# Nanobody substitutions against an HTH cro/C1-type protein

The target is an HTH cro/C1-type domain-containing protein from Eubacteriales.

Target sequence: MVQRYHKIQMQRLYEAHPELQYLPAAVHRIARKREMPITSIIAASGLSSSGFYAAMRNCEDFRRLPNLGTFFSLSDALGVSPEKLLSEMRVLAAEDSGQNKAIN

Starting nanobody, numbered sequentially: QVQLQESGGGLVQPGGSLRLSCAASGSTYKINLMGWYRQAPGKQRELVAAILEGGYTDYADSVKGRFTISRDNAKNTVYLQMNSLKPEDTAVYYCTARIYVTVKRYWGQGTQVTVSS

All structures and outcomes here are computational predictions, untested by experiment.

## 1. Glu53→Ile

Glu53→Ile in CDR2 ranks far worse than the starting design, the current lead. Glutamate hydrogen-bonds to target His28 and packs against target Tyr53. Isoleucine cannot form that side-chain bond, which may explain why no reliable pose emerges.

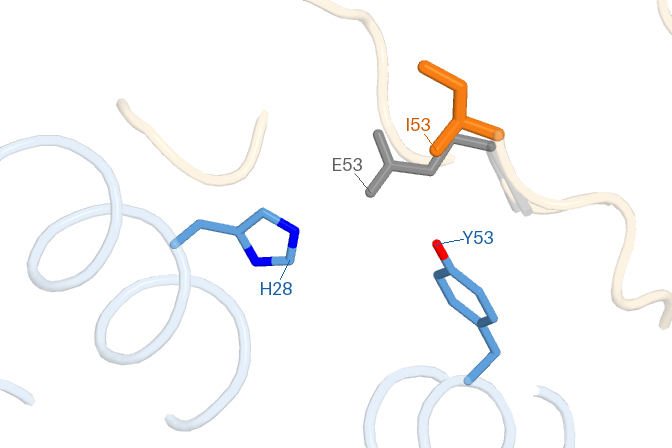
Glu53→Ile overlaid on the earlier pose near target His28 and Tyr53, with the old side chain gray, the new orange and target residues blue. Dashes in these pictures mark polar contacts in a single prediction; the text counts only contacts that most of the models share.

## 2. Tyr56→Asp

With Tyr56→Asp in CDR2, the nanobody is expected to be a much weaker binder. The tyrosine lies against target Tyr53, Ala54 and Arg57. Small, charged aspartate probably cannot cover this surface, and the binding position becomes uncertain.

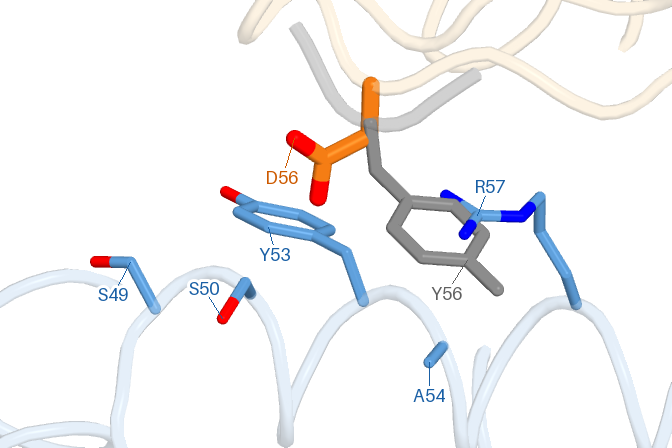
Tyr56→Asp beside target Tyr53, Ala54 and Arg57.

## 3. Tyr29→Thr + Tyr100→Gly

Tyr29→Thr + Tyr100→Gly ranks far worse. Tyr29 in CDR1 rests on target Arg32, while Tyr100 in CDR3 covers target Pro24, Ala25 and His28. Removing both rings leaves no dependable pose, but their contributions cannot be separated.

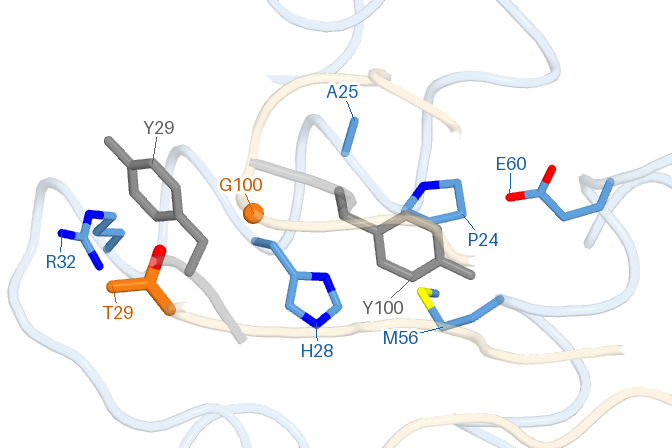
Tyr29→Thr + Tyr100→Gly overlaid on the earlier pose near target Pro24, Ala25, His28 and Arg32.

## 4. Tyr29→Trp

A much weaker binder is expected from Tyr29→Trp. Tryptophan could in principle stack on target Arg32 as tyrosine does, yet the complex is no longer confidently modelled. The larger ring may not fit.

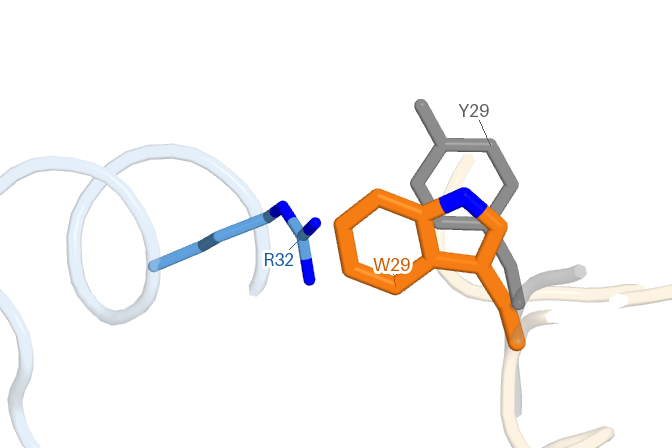
Tyr29→Trp overlaid on the earlier pose beside target Arg32.

## 5. Ala50→Tyr + Lys104→Met

Ala50→Tyr + Lys104→Met ranks far worse. Ala50 in CDR2 sits against target Arg57, and Lys104 in CDR3 against target Gln99. The variant has no reliable pose. Crowding by tyrosine is plausible, though neither substitution is tested alone.

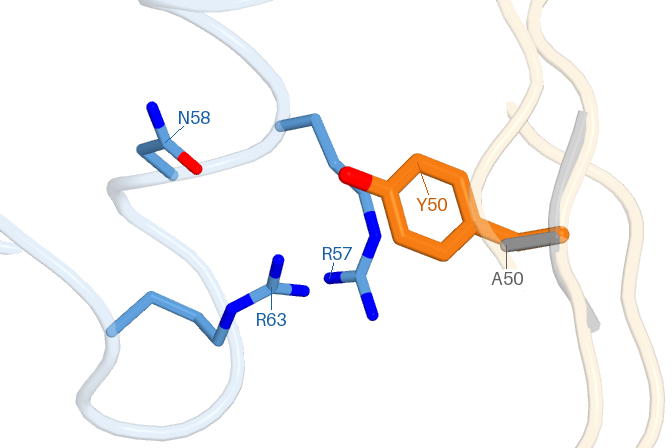
Ala50→Tyr overlaid on the earlier pose near target Arg57, Asn58 and Arg63.

## 6. Leu33→Met

Leu33→Met in CDR1 ranks better and becomes the current lead. Leucine grazes target Arg57 and Glu60, and methionine only Arg57. The gains lie elsewhere: binder Tyr37 hydrogen-bonds to target Arg57, binder Arg45 meets target Ile103, and binder Tyr56 reaches target Ser50. Flexible methionine may let the surrounding interface settle.

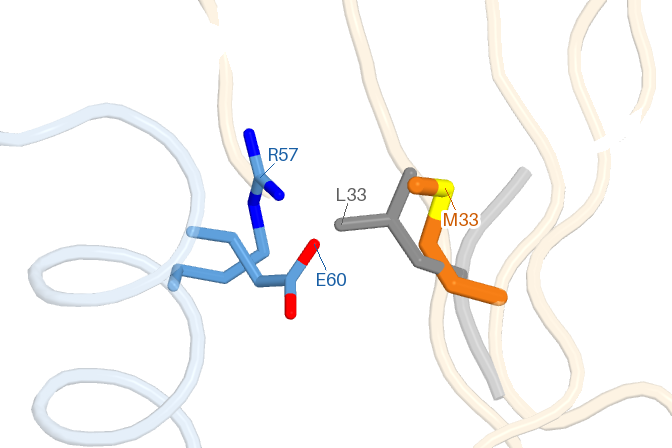
Leu33→Met near target Arg57 and Glu60.

## 7. Asn32→Ser

Asn32→Ser in CDR1 is expected to be a much weaker binder, with no trustworthy pose. The asparagine hydrogen-bonds to target His28 in the starting design but only brushes it in the current lead. So slight a contact does not explain the result.

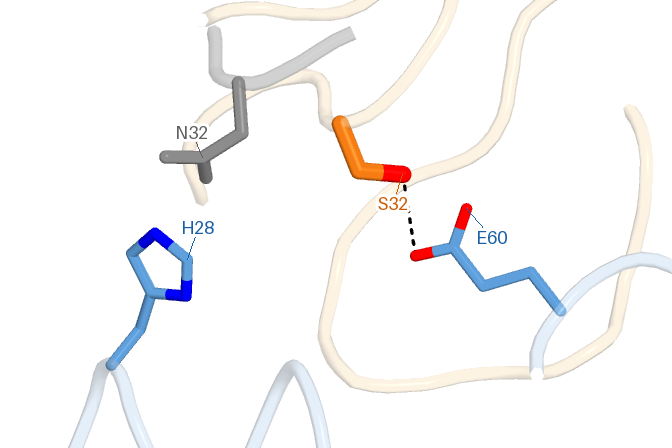
Asn32→Ser near target His28 and Glu60.

## 8. Val101→Leu

The CDR3 variant Val101→Leu ranks far worse. Valine packs against target His28 and Arg32, and a backbone hydrogen bond links it to target Arg29. Longer leucine may push the loop away from this helix, which would account for the uncertain placement.

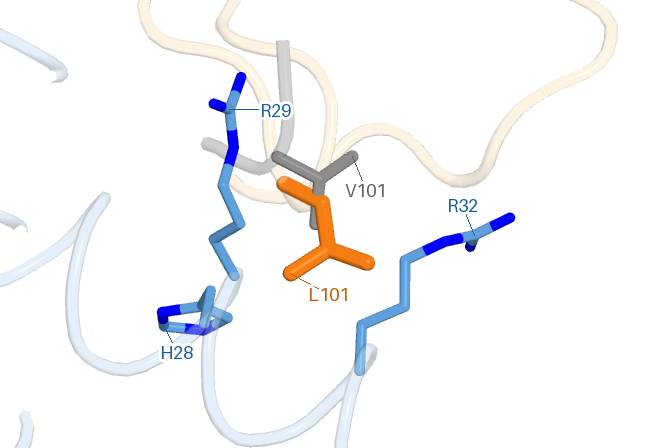
Val101→Leu overlaid on the earlier pose near target His28, Arg29 and Arg32.

## 9. Tyr56→Phe + Val103→Pro

Tyr56→Phe + Val103→Pro also ranks far worse. Tyr56 spans target Ser50, Tyr53, Ala54 and Arg57, while Val103 in CDR3 contacts target Leu92 and Asp96. Phenylalanine lacks the hydroxyl and proline constrains the backbone, so either could contribute to the loss of a defined pose.

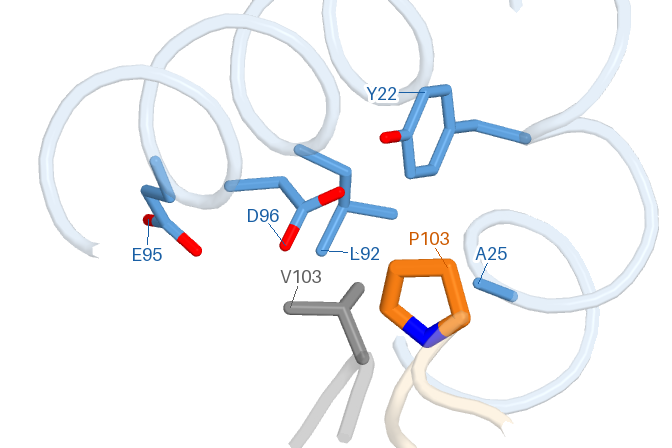
Val103→Pro near target Tyr22, Leu92 and Asp96.

## 10. Tyr56→Asp

Repeated on the Met33 lead, Tyr56→Asp is again expected to be a much weaker binder. The ring's packing on target Ser50, Tyr53, Ala54 and Arg57 gives way to an unresolved complex. A negative charge near the arginine appears to be no substitute for broad contact.

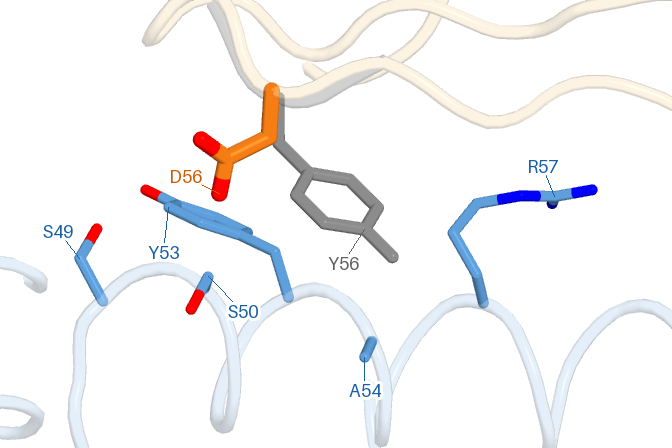
Tyr56→Asp overlaid on the earlier pose near target Ser50, Tyr53, Ala54 and Arg57.

## 11. Lys104→Arg

Lys104→Arg ranks about the same and is not kept. Lysine now only skims target Gln99, whereas arginine packs against it and forms a hydrogen bond. Binder Arg45 meanwhile loses target Ile103, and the exchange brings no net benefit.

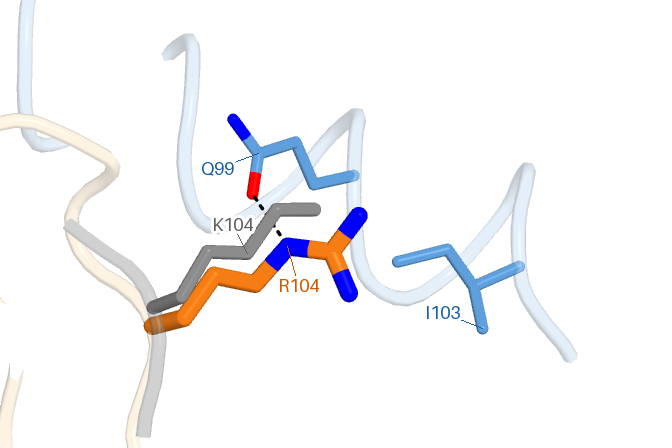
Lys104→Arg near target Gln99 and Ile103.

## 12. Tyr29→Trp + Asp58→Tyr

Tyr29→Trp + Asp58→Tyr ranks far worse, without a credible pose. Asp58 in CDR2 forms salt bridges with target Arg57 and Arg63, despite lying near negatively charged target Asp61. Tyrosine cannot supply these bridges, but their value is unclear because tryptophan alone, replacing the tyrosine on target Arg32, already causes a large drop.

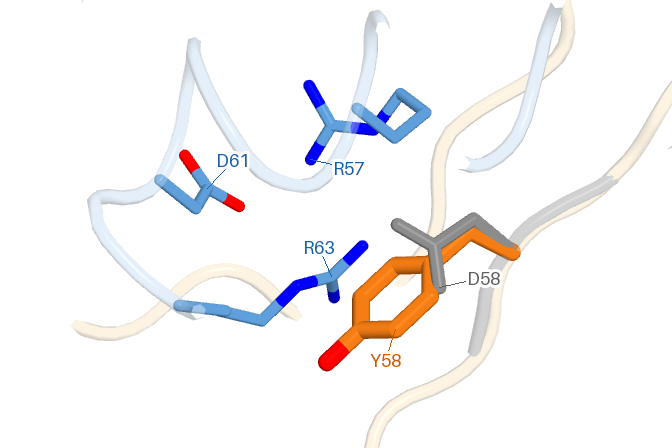
Asp58→Tyr overlaid on the earlier pose near target Arg57, Asp61 and Arg63.

## 13. Lys30→Asp

Lys30→Asp in CDR1 is expected to be a stronger binder and joins Met33 in the current lead. Lysine has no stable target contact, while aspartate forms a salt bridge with target Arg32. The charge pairing apparently outweighs three lost packing contacts: binder Tyr29, Arg45 and Ala50 with target Arg32, Ile103 and Arg57, respectively.

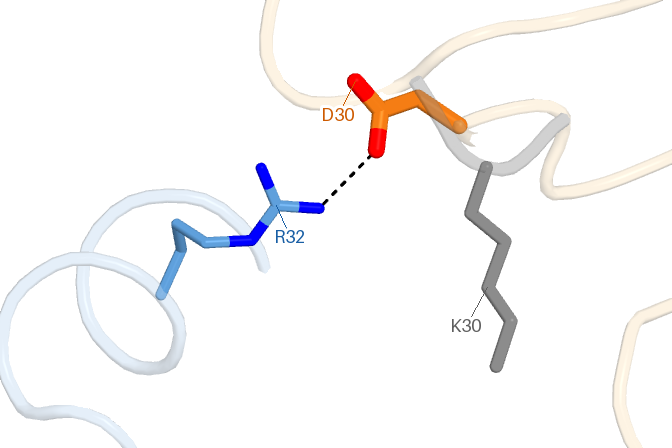
Lys30→Asp beside target Arg32.

## 14. Asp30→Glu

The ranking is essentially unchanged by Asp30→Glu, so aspartate stays. Glutamate keeps the salt bridge with target Arg32, suggesting that charge matters more than length here. Binder Arg105 is no longer close to the like-charged target Arg57, with no evident gain.

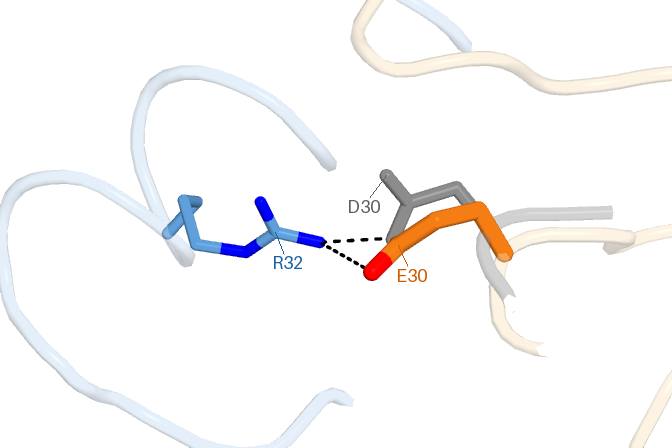
Asp30→Glu beside target Arg32.

## 15. Tyr56→Val + Tyr106→Thr

A much weaker binder is expected from Tyr56→Val + Tyr106→Thr, which cannot be placed reliably. Tyr56 covers target Ser50, Tyr53 and Ala54, whereas Tyr106 in CDR3 has no lasting target contact. Lost packing at position 56 would match the aspartate variants, although Tyr106 could support the loop indirectly.

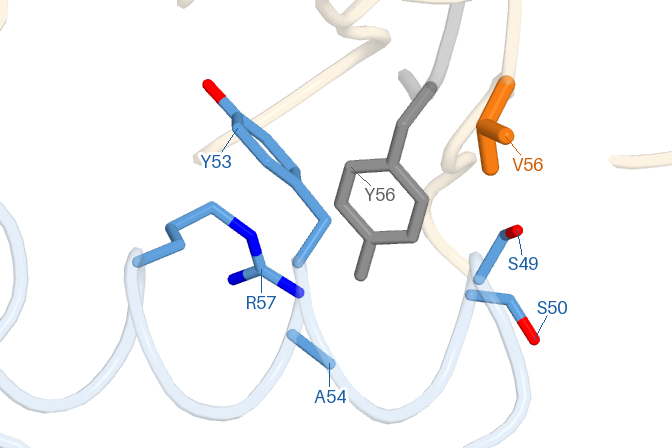
Tyr56→Val near target Ser50, Tyr53 and Ala54.

## 16. Met33→Val + Val103→Ala

Met33→Val + Val103→Ala ranks level with the current lead and is set aside. Position 33 loses its faint contact with target Arg57. Ala103 keeps target Tyr22 and Asp96 but no longer reaches Leu92, and binder Glu53 loses its packing and backbone hydrogen bond with target Tyr53. These contacts seem dispensable in this combination.

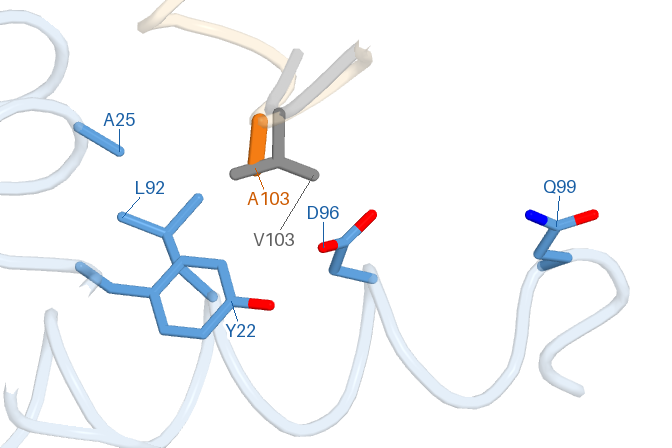
Val103→Ala near target Tyr22, Leu92 and Asp96.

## 17. Leu52→Met + Val103→Asn

Leu52→Met + Val103→Asn ranks better and becomes the current lead. Met52 in CDR2 retains leucine's packing on target Tyr53 and Arg57. Asn103 keeps target Tyr22 and Leu92, gives up Asp96, and hydrogen-bonds to the Leu92 backbone. Binder Ala50 also regains target Arg57. The new bond may help, but neither substitution can be credited individually.

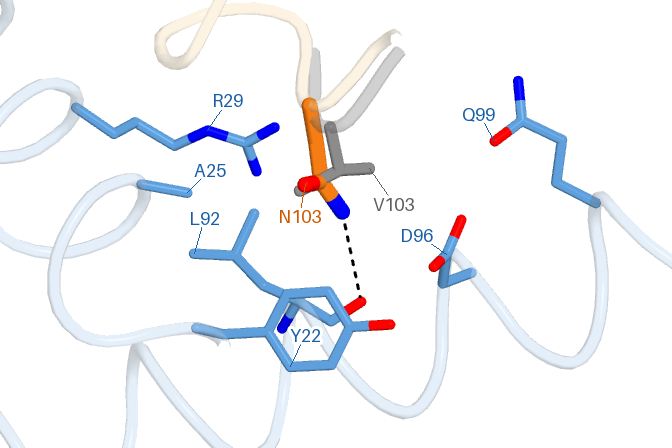
Val103→Asn near target Tyr22, Leu92 and Asp96.

## 18. Tyr100→Asn

With Tyr100→Asn, the design is expected to be a much weaker binder. Tyrosine bridges target Pro24, Ala25, His28 and Glu60, and no convincing pose remains without it. Asparagine, like the earlier glycine, is probably too small for this patch.

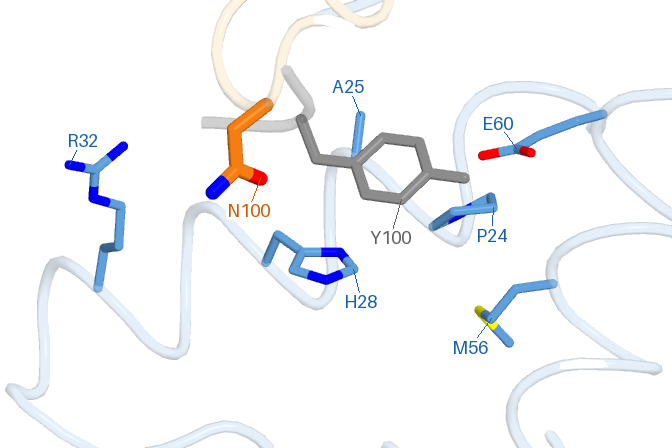
Tyr100→Asn overlaid on the earlier pose near target Pro24, Ala25, His28 and Glu60.

## 19. Asn103→Pro

Asn103→Pro ranks worse and is not kept. Proline retains target Tyr22 and Leu92 and adds Glu95 and Asp96, but loses the hydrogen bond to the Leu92 backbone. Nonpolar packing against acidic residues seems a poor exchange for that bond, and backbone restriction may also contribute.

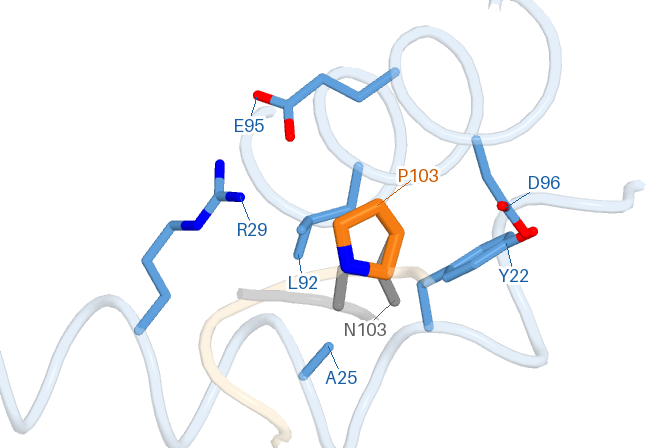
Asn103→Pro near target Tyr22, Leu92, Glu95 and Asp96.

## Final design

The best design is variant 17, carrying Lys30→Asp + Leu33→Met + Leu52→Met + Val103→Asn. It ranks far better than the start and has a confidently predicted interface.

Final sequence: QVQLQESGGGLVQPGGSLRLSCAASGSTYDINMMGWYRQAPGKQRELVAAIMEGGYTDYADSVKGRFTISRDNAKNTVYLQMNSLKPEDTAVYYCTARIYVTNKRYWGQGTQVTVSS

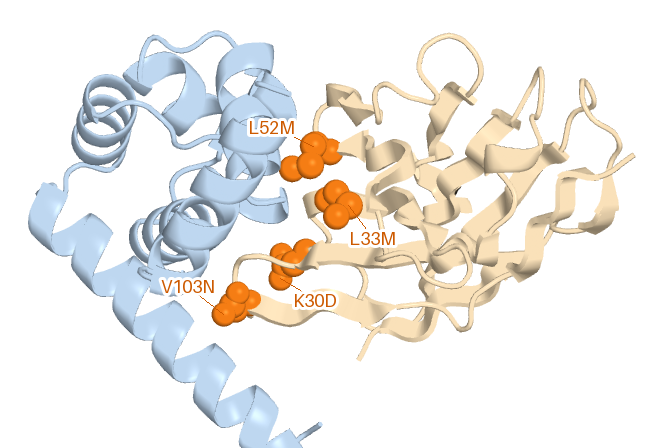
The final complex, with the target pale blue, the binder pale orange and side chains that differ from the start as orange spheres.

## What the predictions favor

The predictions favor broad tyrosine contacts at two binder positions: Tyr56 against target Ser50, Tyr53, Ala54 and Arg57, and Tyr100 against target Pro24, Ala25, His28 and Glu60. Target His28 is best served by a hydrogen-bonding Glu53 and a compact Val101 on the binder.

Charges are complementary. Either acidic residue at binder position 30 pairs with target Arg32. Binder Asp58 bridges to target Arg57 and Arg63, and binder Arg98 and Arg105 to target Glu60, while framework Tyr37 hydrogen-bonds to target Arg57 and Asp61. The contributions of these last four binder residues are not isolated.

Binder positions 33, 103 and 104 allow some variation. The best combination has flexible methionines at 33 and 52, and an asparagine at 103 that bonds to the target backbone.

In the binder, the predictions argue against shrinking Tyr56 or Tyr100, enlarging Tyr29 or Val101, making position 53 hydrophobic, shortening Asn32 and placing proline at 103. Added contacts alone do not ensure a better ranking.